Interviewer: The target is a YciI family protein from Actinomycetes, with this sequence: MRYLILLKSDGDFGMPPTELFTAIGELGAEAVAAGVFVETGGLAPLDGSTLVTLAGGEITVSSEFEQSPAETVAAYTIYDVESVEEVVAWTERFFEVHRKHWPVWSGKAEIRQIFNGM

The starting binder is: NRIREFLDELVEILVTFVRRIFLRRRRKREADGDGGDEEDEEDVEKVIRAAANAFTYFQMYLQAFFSKQ

Structure prediction before any mutation:
Amino acid sequence: MRYLILLKSDGDFGMPPTELFTAIGELGAEAVAAGVFVETGGLAPLDGSTLVTLAGGEITVSSEFEQSPAETVAAYTIYDVESVEEVVAWTERFFEVHRKHWPVWSGKAEIRQIFNGM
Amino acid sequence: NRIREFLDELVEILVTFVRRIFLRRRRKREADGDGGDEEDEEDVEKVIRAAANAFTYFQMYLQAFFSKQ
């Protein structure tokens, strides 16, 4: 089963520590070795991004968003696991790495199943 | 200058990280007693994917930091 993990974070946390890079990399290597890692990507901020809308037969293109910064997705990850509990456990470890190496950091992970991954 | 020095340190850290993952996977493979050219290509692919994953988050965090300055 494939899950989309949407990382949300907004705040001024300073420069990321280099120990965080190493710890995230080691955790990622474990996920790859376990065969669960599919892909990850960073997303540009909404400022400078594009919204295309179809409503009432009309197609509009805008750079204006009503989404709050705290709910804006900064990165996505796709895991292929046997249960939602597995992806939750990987996400808990990801946050434990931040808590250990970058304790001022805070964020949220929205975890959603990808139906077409069946 | 300070930006260049910082970037040089990141490159060195990235290279060291990739080497450490590659060496760990080689030791695990040797302990399991497997071999073959296809396994070597798969190991390189896994190391590249792990490094790309780490680099994605670090790049995102750096972009967030610089955008708030």
């Amino acid at each position: 089963m494939r899950y989309l993990i949407l990382l949300k974070s907004d705040g001024d946390f300073g420069m990321p520590p280099t120990e965080l890079f190493t710890a995230i990399g080691e955790l990622g290597a474990e996920a790859v070795a376990a065969g669960v890692f599919v892909e990850t990507g960073g997303l540009a901020p909404l400022d400078g991004s594009t919204l295309v809308t179809l409503a009432g037969g009309e197609i509009t293109v805008s750079s204006e968003f009503e989404q709050s910064p705290a709910e804006t997705v900064a990165a996505y990850t796709i895991y292929d696991v046997e249960s939602v509990e597995e992806v939750v456990a990987w996400t808990e470890r990801f946050f434990e790495v931040h808590r250990k190496h970058w304790p001022v950091w805070s964020g949220k992970a929205e975890i959603r199943q990808i139906f077409n991954g069946m | 200058n300070r930006i260049r020095e910082f970037l040089d340190e990141l490159v060195e850290i990235l290279v060291t990280f990739v080497r450490r993952i590659f060496l760990r996977r080689r030791r695990k493979r040797e302990a399991d007693g497997d071999g073959g050219d296809e396994e070597d290509e798969e190991d390189v692919e896994k190391v590249i994917r792990a490094a790309a994953n780490a680099f994605t988050y670090f790049q995102m965090y750096l972009q967030a930091f610089f955008s708030k300055q």

Designer: All structures and binding effects here come from computation, not measurement.

Interviewer: The first round is F58M, in the binder's second helix. What happens?

Designer: Predicted binding is improved. The starting design has no reliable placement on the target, whereas the mutant settles with M58 against target F21. A flexible methionine may fit there more easily than a rigid ring. This becomes the reference, the best design so far, on which the next mutation is made.

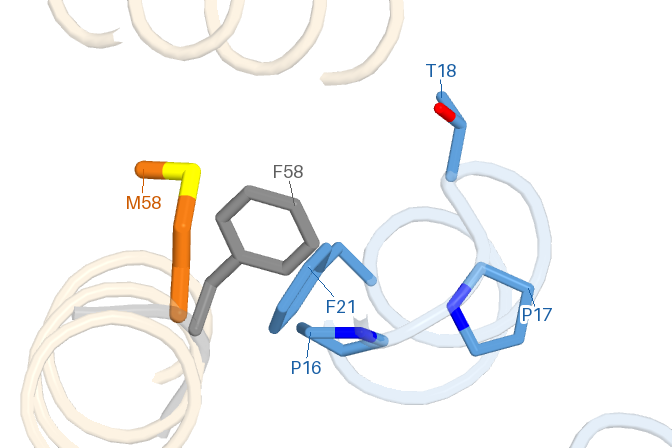
F58M near target P16, P17, T18 and F21, with the old side chain gray, the new one orange and target residues blue. Here and below, any dashes link polar atoms that lie close in one sampled model; the discussion ignores those that don't recur across predictions.

Interviewer: What about T56S/Y57S, in the same helix?

Designer: That is predicted to be harmful, and the binding mode becomes uncertain. In the reference, T56 rests on target T40 and G41, while Y57 lies among target L7, I24, T40 and F94 and hydrogen-bonds to T77. Serine probably cannot fill the ring's space, though the two mutations aren't separated. Both are dropped.

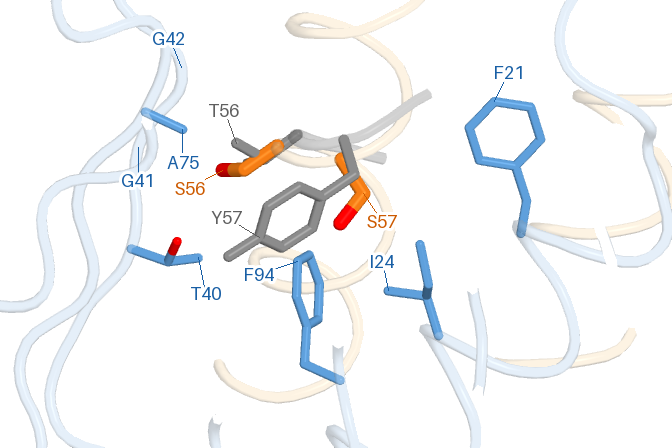
T56S/Y57S with target F21, I24, T40, G41 and F94.

Interviewer: And N53G/M58L?

Designer: This pair is predicted to bind worse, again without a dependable placement, so the reference stays. N53 had touched target F37 and hydrogen-bonded to T40, and M58 had met target F21. Glycine gives up a side chain and leucine branches where methionine doesn't. Either could be responsible.

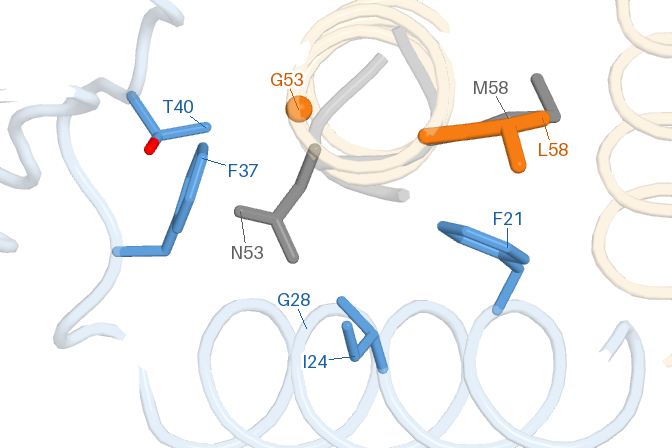
N53G/M58L with target F21, F37 and T40.

Interviewer: Next is F17L/Y61N, one mutation in each helix.

Designer: Predicted binding is reduced, and no clear binding mode survives. Binder F17 had lain over target G25. Y61 had nestled among target P16, L20, F21, H98, W102 and W105, with a hydrogen bond to H98. A small polar asparagine seems a poor match for that aromatic pocket, but F17L may contribute too. Neither is kept.

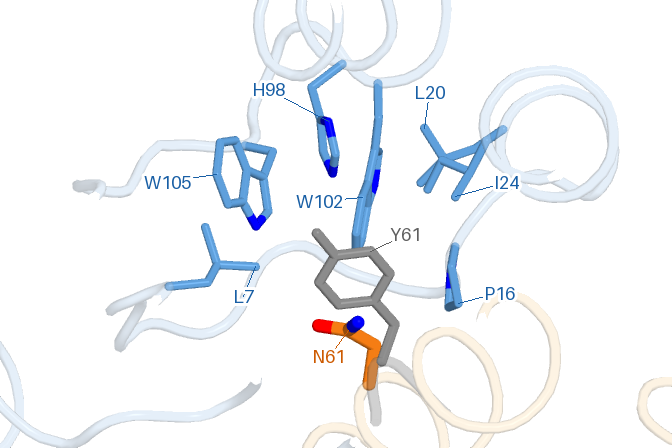
Y61N with target P16, L20, H98, W102 and W105.

Interviewer: How does I13W fare in the first helix?

Designer: Predicted binding is essentially unchanged. Tryptophan leans on target F21 just as isoleucine does, so the extra bulk finds no new partner. Elsewhere, binder R49 gains contact with target V32, and binder K68 loses its salt bridge to target D10. The reference keeps isoleucine.

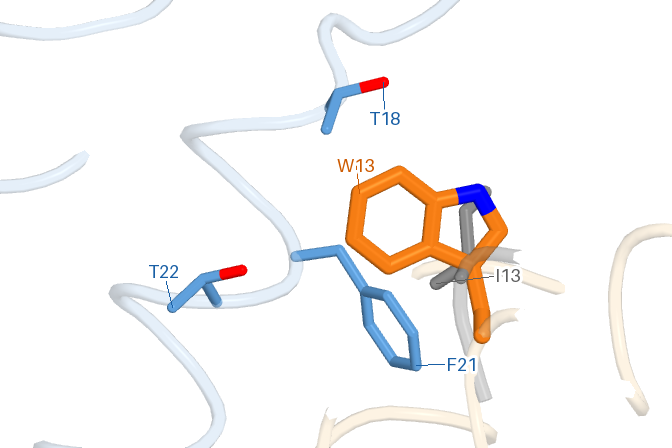
I13W beside target T18, F21 and T22.

Interviewer: What does A64I do, late in the second helix?

Designer: It is predicted to help, and it joins the reference. Alanine makes no consistent contact, while isoleucine just grazes the target loop at S9, D10 and G11. A larger nonpolar group may cover the edge of the interface, but such light contact doesn't fully explain the gain.

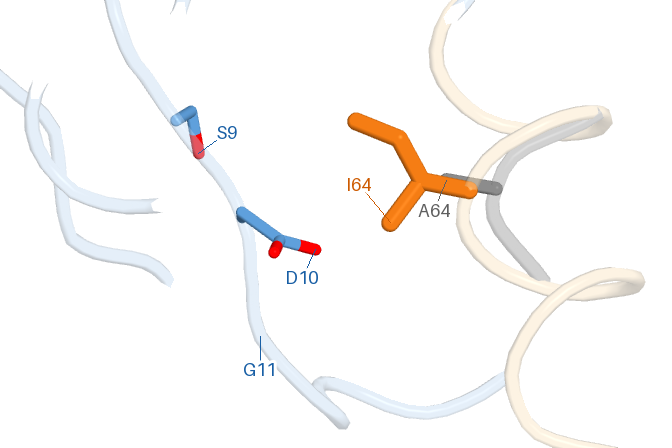
A64I beside target S9, D10 and G11.

Interviewer: Then K46L, toward the other end of that helix?

Designer: Predicted binding improves, so leucine is carried forward. Lysine touches only target V32, whereas leucine spreads over A29, V32 and A33. That face of the target helix is nonpolar, which plausibly suits a compact hydrocarbon side chain better than a charged one.

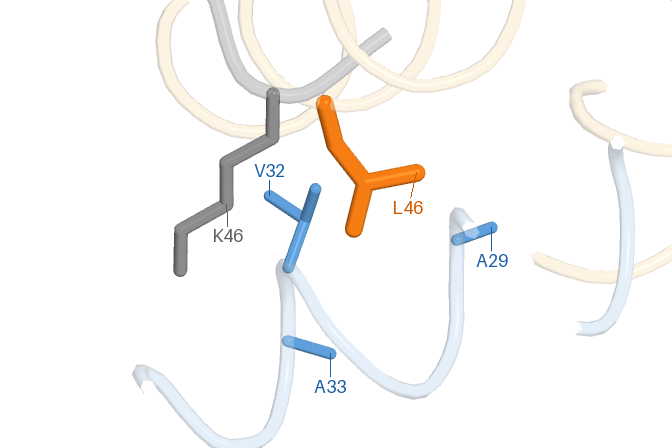
K46L with target A29, V32 and A33.

Interviewer: What happens with N53G by itself?

Designer: It is predicted to be harmless, with no gain either, so N53 stays for now. Glycine loses the contact with target F37 and the hydrogen bond to T40, which it only brushes. Binder Y57 trades its packing against T40 for a hydrogen bond, perhaps compensating, while binder R49 leaves target F37 and binder L62 leaves target P16. This casts suspicion on M58L in the earlier pair, although the reference has since changed.

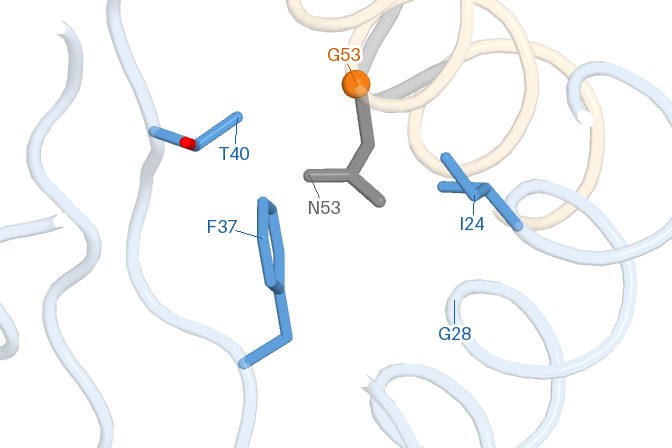
N53G near target F37 and T40.

Interviewer: How about F6Y, early in the first helix?

Designer: The mutant is predicted to bind better and becomes the reference. Phenylalanine has no lasting contact. Tyrosine lies against target M15, P16 and T18 and hydrogen-bonds to the backbone of P16. The added hydroxyl probably holds the ring in place along this loop.

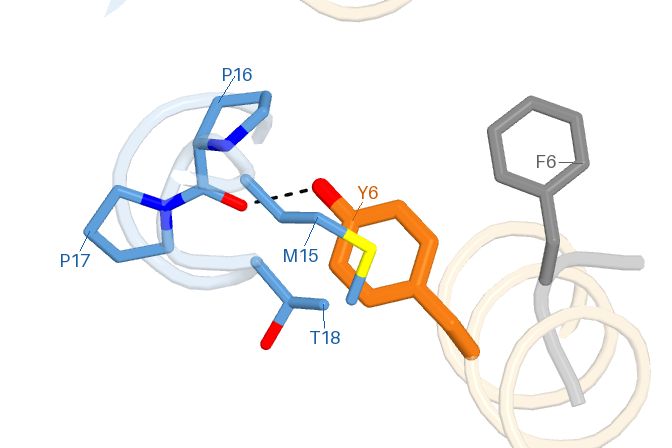
F6Y with target M15, P16 and T18, the old binder laid onto the new pose.

Interviewer: And Y6M at that position?

Designer: Predicted binding is reduced, so tyrosine stays. Methionine retains only target M15 and lacks the backbone hydrogen bond. Binder E9 and L10 also lose hold of target T18, including E9's hydrogen bond, which suggests that tyrosine steadies this whole stretch of helix.

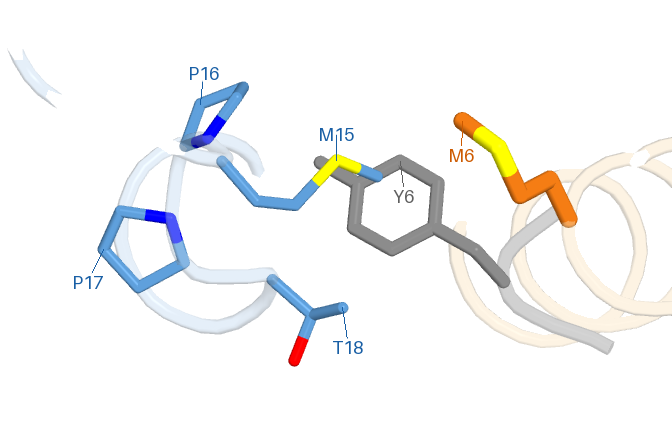
Y6M with target M15, P16 and T18.

Interviewer: What comes of L46P?

Designer: It is predicted to be harmful and isn't kept. Proline touches target V32 but gives up A29 and A33. Binder F17 loses contact with target E26, binder R24 loses its salt bridge to E26, and binder R49 leaves target V32. Proline has little reach and no backbone NH, so it may also distort the helix.

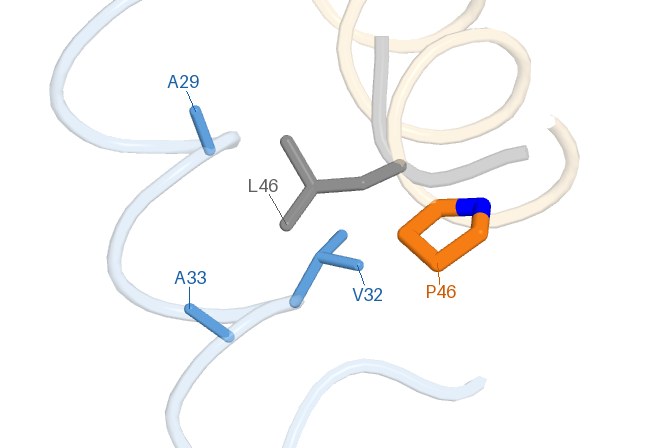
L46P with target A29, V32 and A33.

Interviewer: Back in the first helix, what about Y6H?

Designer: Histidine is predicted to bind worse, and the reference stands. It contacts only target M15, the bond to target P16 is gone, and binder E9 again lets go of target T18. Alongside phenylalanine and methionine, this suggests that neither a ring nor a polar group is enough. The site seems to need tyrosine's long reach to a hydroxyl.

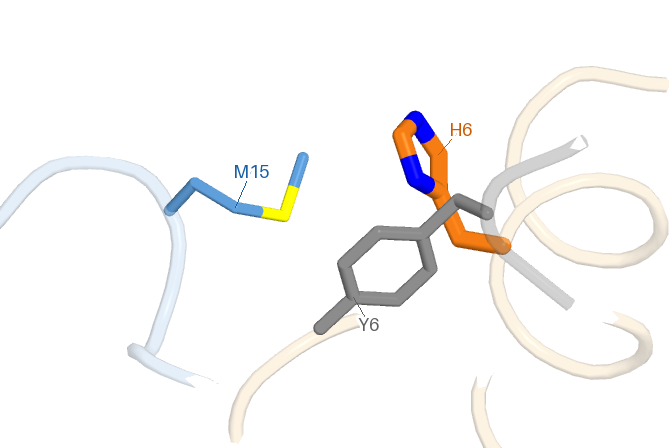
Y6H with target M15, the old binder laid onto the new pose.

Interviewer: Next, A54K, in the middle of the second helix.

Designer: Predicted binding falls sharply, and alanine stays. A54 fits against target F21 and I24. Lysine instead lies by target G25 and hydrogen-bonds to the backbone of F21. Binder N53 and F65 gain contact with target T40 and P16 respectively, but binder F17 leaves target E26 and binder L46 leaves target A29 and A33. A long charged side chain in this tight nonpolar spot probably pushes the helices out of position.

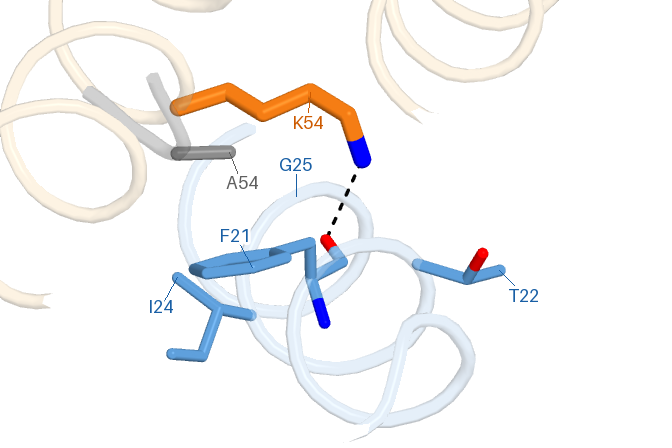
A54K with target F21, I24 and G25.

Interviewer: What about L14A/N53G, across both helices?

Designer: Together they are predicted to be helpful, and both enter the reference. Binder A14 still touches target F21, as leucine did, and binder F17 now reaches target F21 and T22. G53 again gives up target F37 and the bond to T40, with binder Y57 switching to a hydrogen bond there. Since N53G was neutral earlier, the smaller residue at 14 may be letting the first helix sit closer, but L14A isn't tested alone.

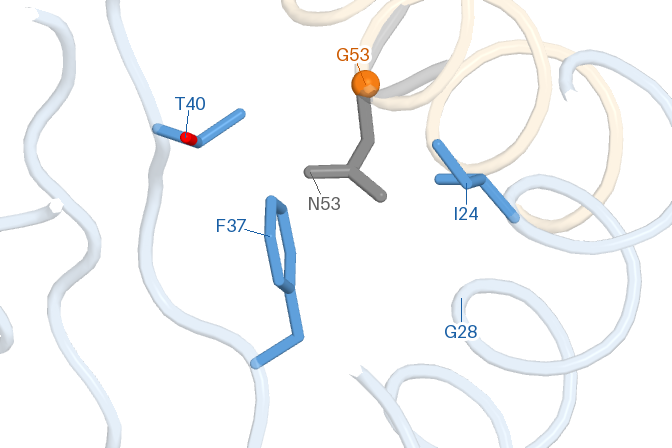
N53G near target I24, G28, F37 and T40.

Interviewer: And M60A/F65Y, both in the second helix?

Designer: Predicted binding is improved, and the pair is carried forward. M60 touched target L7, A74 and A75, while alanine keeps just A74. Y65 covers target G14 and M15 as phenylalanine did. Binder Y61 now reaches target L7, perhaps using room that methionine vacates, and binder R2 meets target M15. Neither mutation can take the credit individually.

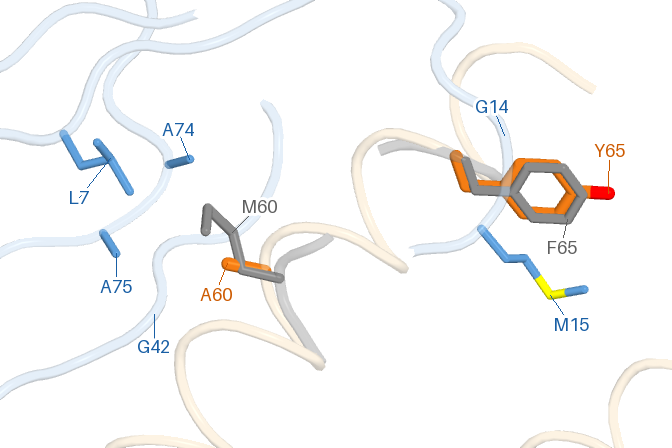
M60A/F65Y with target L7, G14, M15, A74 and A75.

Interviewer: How does L46Y/Y65R turn out?

Designer: It is predicted to bind far worse, so both are discarded. Y46 keeps target A29, V32 and A33 and adds a hydrogen bond to the backbone of A29. R65 still lies on target G14 and M15. Binder R2 loses target M15, and binder R49 loses its bond to the backbone of target V38. These modest shifts don't explain so large a drop, or show which mutation causes it.

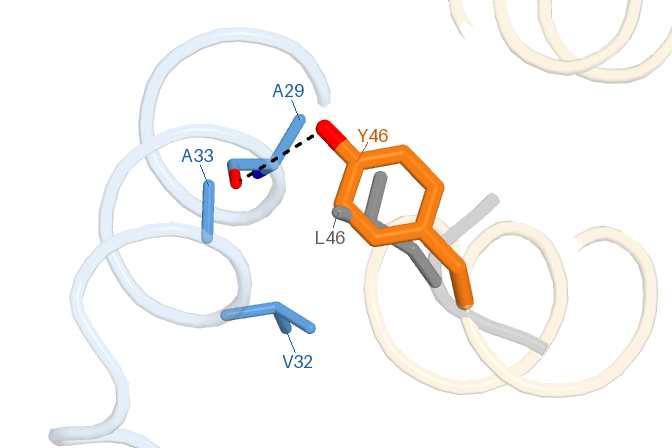
L46Y with target A29, V32 and A33.

Interviewer: What does I64S do?

Designer: Predicted binding is reduced, and isoleucine remains. In the current reference it rests against target S9, while serine hardly reaches target G11. Binder L46, V47 and A50 gain contact with target F37, V32 and G28 respectively, but binder R2 loses target M15 and binder F17 loses target F21 and T22. The binder appears to shift when this end has less support.

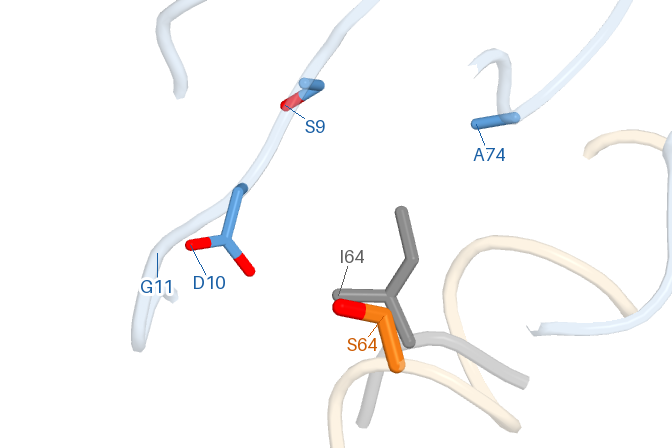
I64S beside target S9, D10 and G11.

Interviewer: And I64Q?

Designer: This too is predicted to be harmful and is left out. Glutamine hydrogen-bonds to the backbone of target S9, yet binder R2 and F17 lose the same contacts, while binder V47 and A50 gain some around target G28, V32 and F37. With alanine, serine and glutamine all behind isoleucine, nonpolar bulk seems to matter more here than a hydrogen bond.

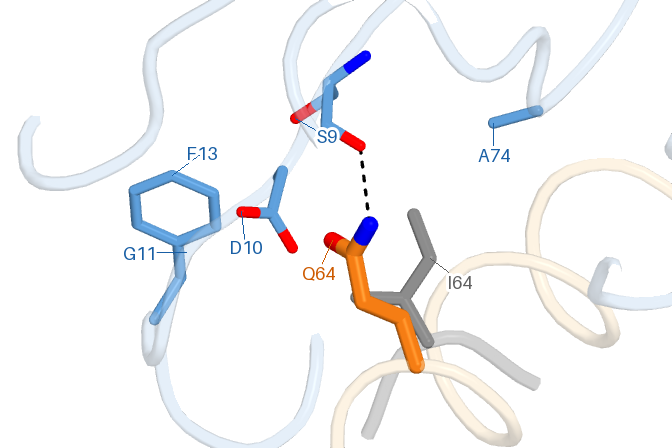
I64Q beside target S9, D10 and G11.

Interviewer: Which design comes out best overall?

Designer: The one carrying F6Y/L14A/K46L/N53G/F58M/M60A/A64I/F65Y. It is predicted to bind far better than the start, with a confidently modelled interface. Its sequence is: NRIREYLDELVEIAVTFVRRIFLRRRRKREADGDGGDEEDEEDVELVIRAAAGAFTYMQAYLQIYFSKQ

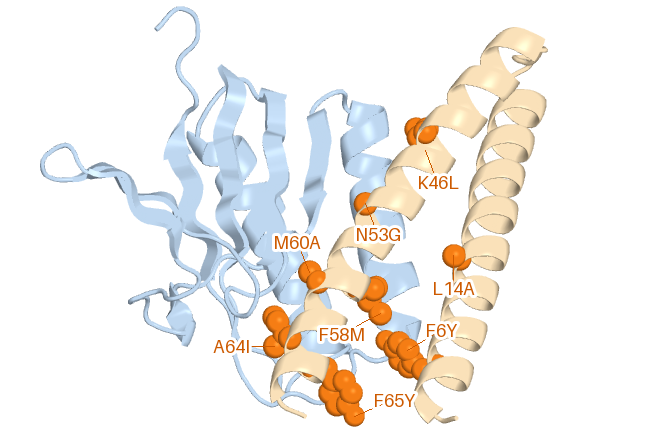
The whole final complex, target pale blue and binder pale orange, with side chains that differ from the start as orange spheres.

Interviewer: So what does this target want from a binder?

Designer: The predictions favor two helices enclosing target F21 with nonpolar side chains, at binder positions 10, 13, 14, 17, 54, 55 and 58. Methionine suits 58, and 54 should stay small. Binder Y57 and Y61 look like anchors, filling hydrophobic pockets while hydrogen-bonding to target T77 and H98, though each was replaced only in a pair.

Around that core, they favor tyrosine at binder 6 for the backbone of target P16, leucine at 46 for the patch around target V32, and isoleucine at 64 beside target S9. Small residues at binder 14, 53 and 60 and tyrosine at 65 are supported as parts of pairs. Binder R20 and R24 form salt bridges with target E26, and binder K68 with target D10.

The predictions argue against lysine at binder 54, proline at 46, serine or glutamine at 64, giving up tyrosine at 6, and the L46Y/Y65R pair. An added hydrogen bond seems to pay only when the surrounding packing survives.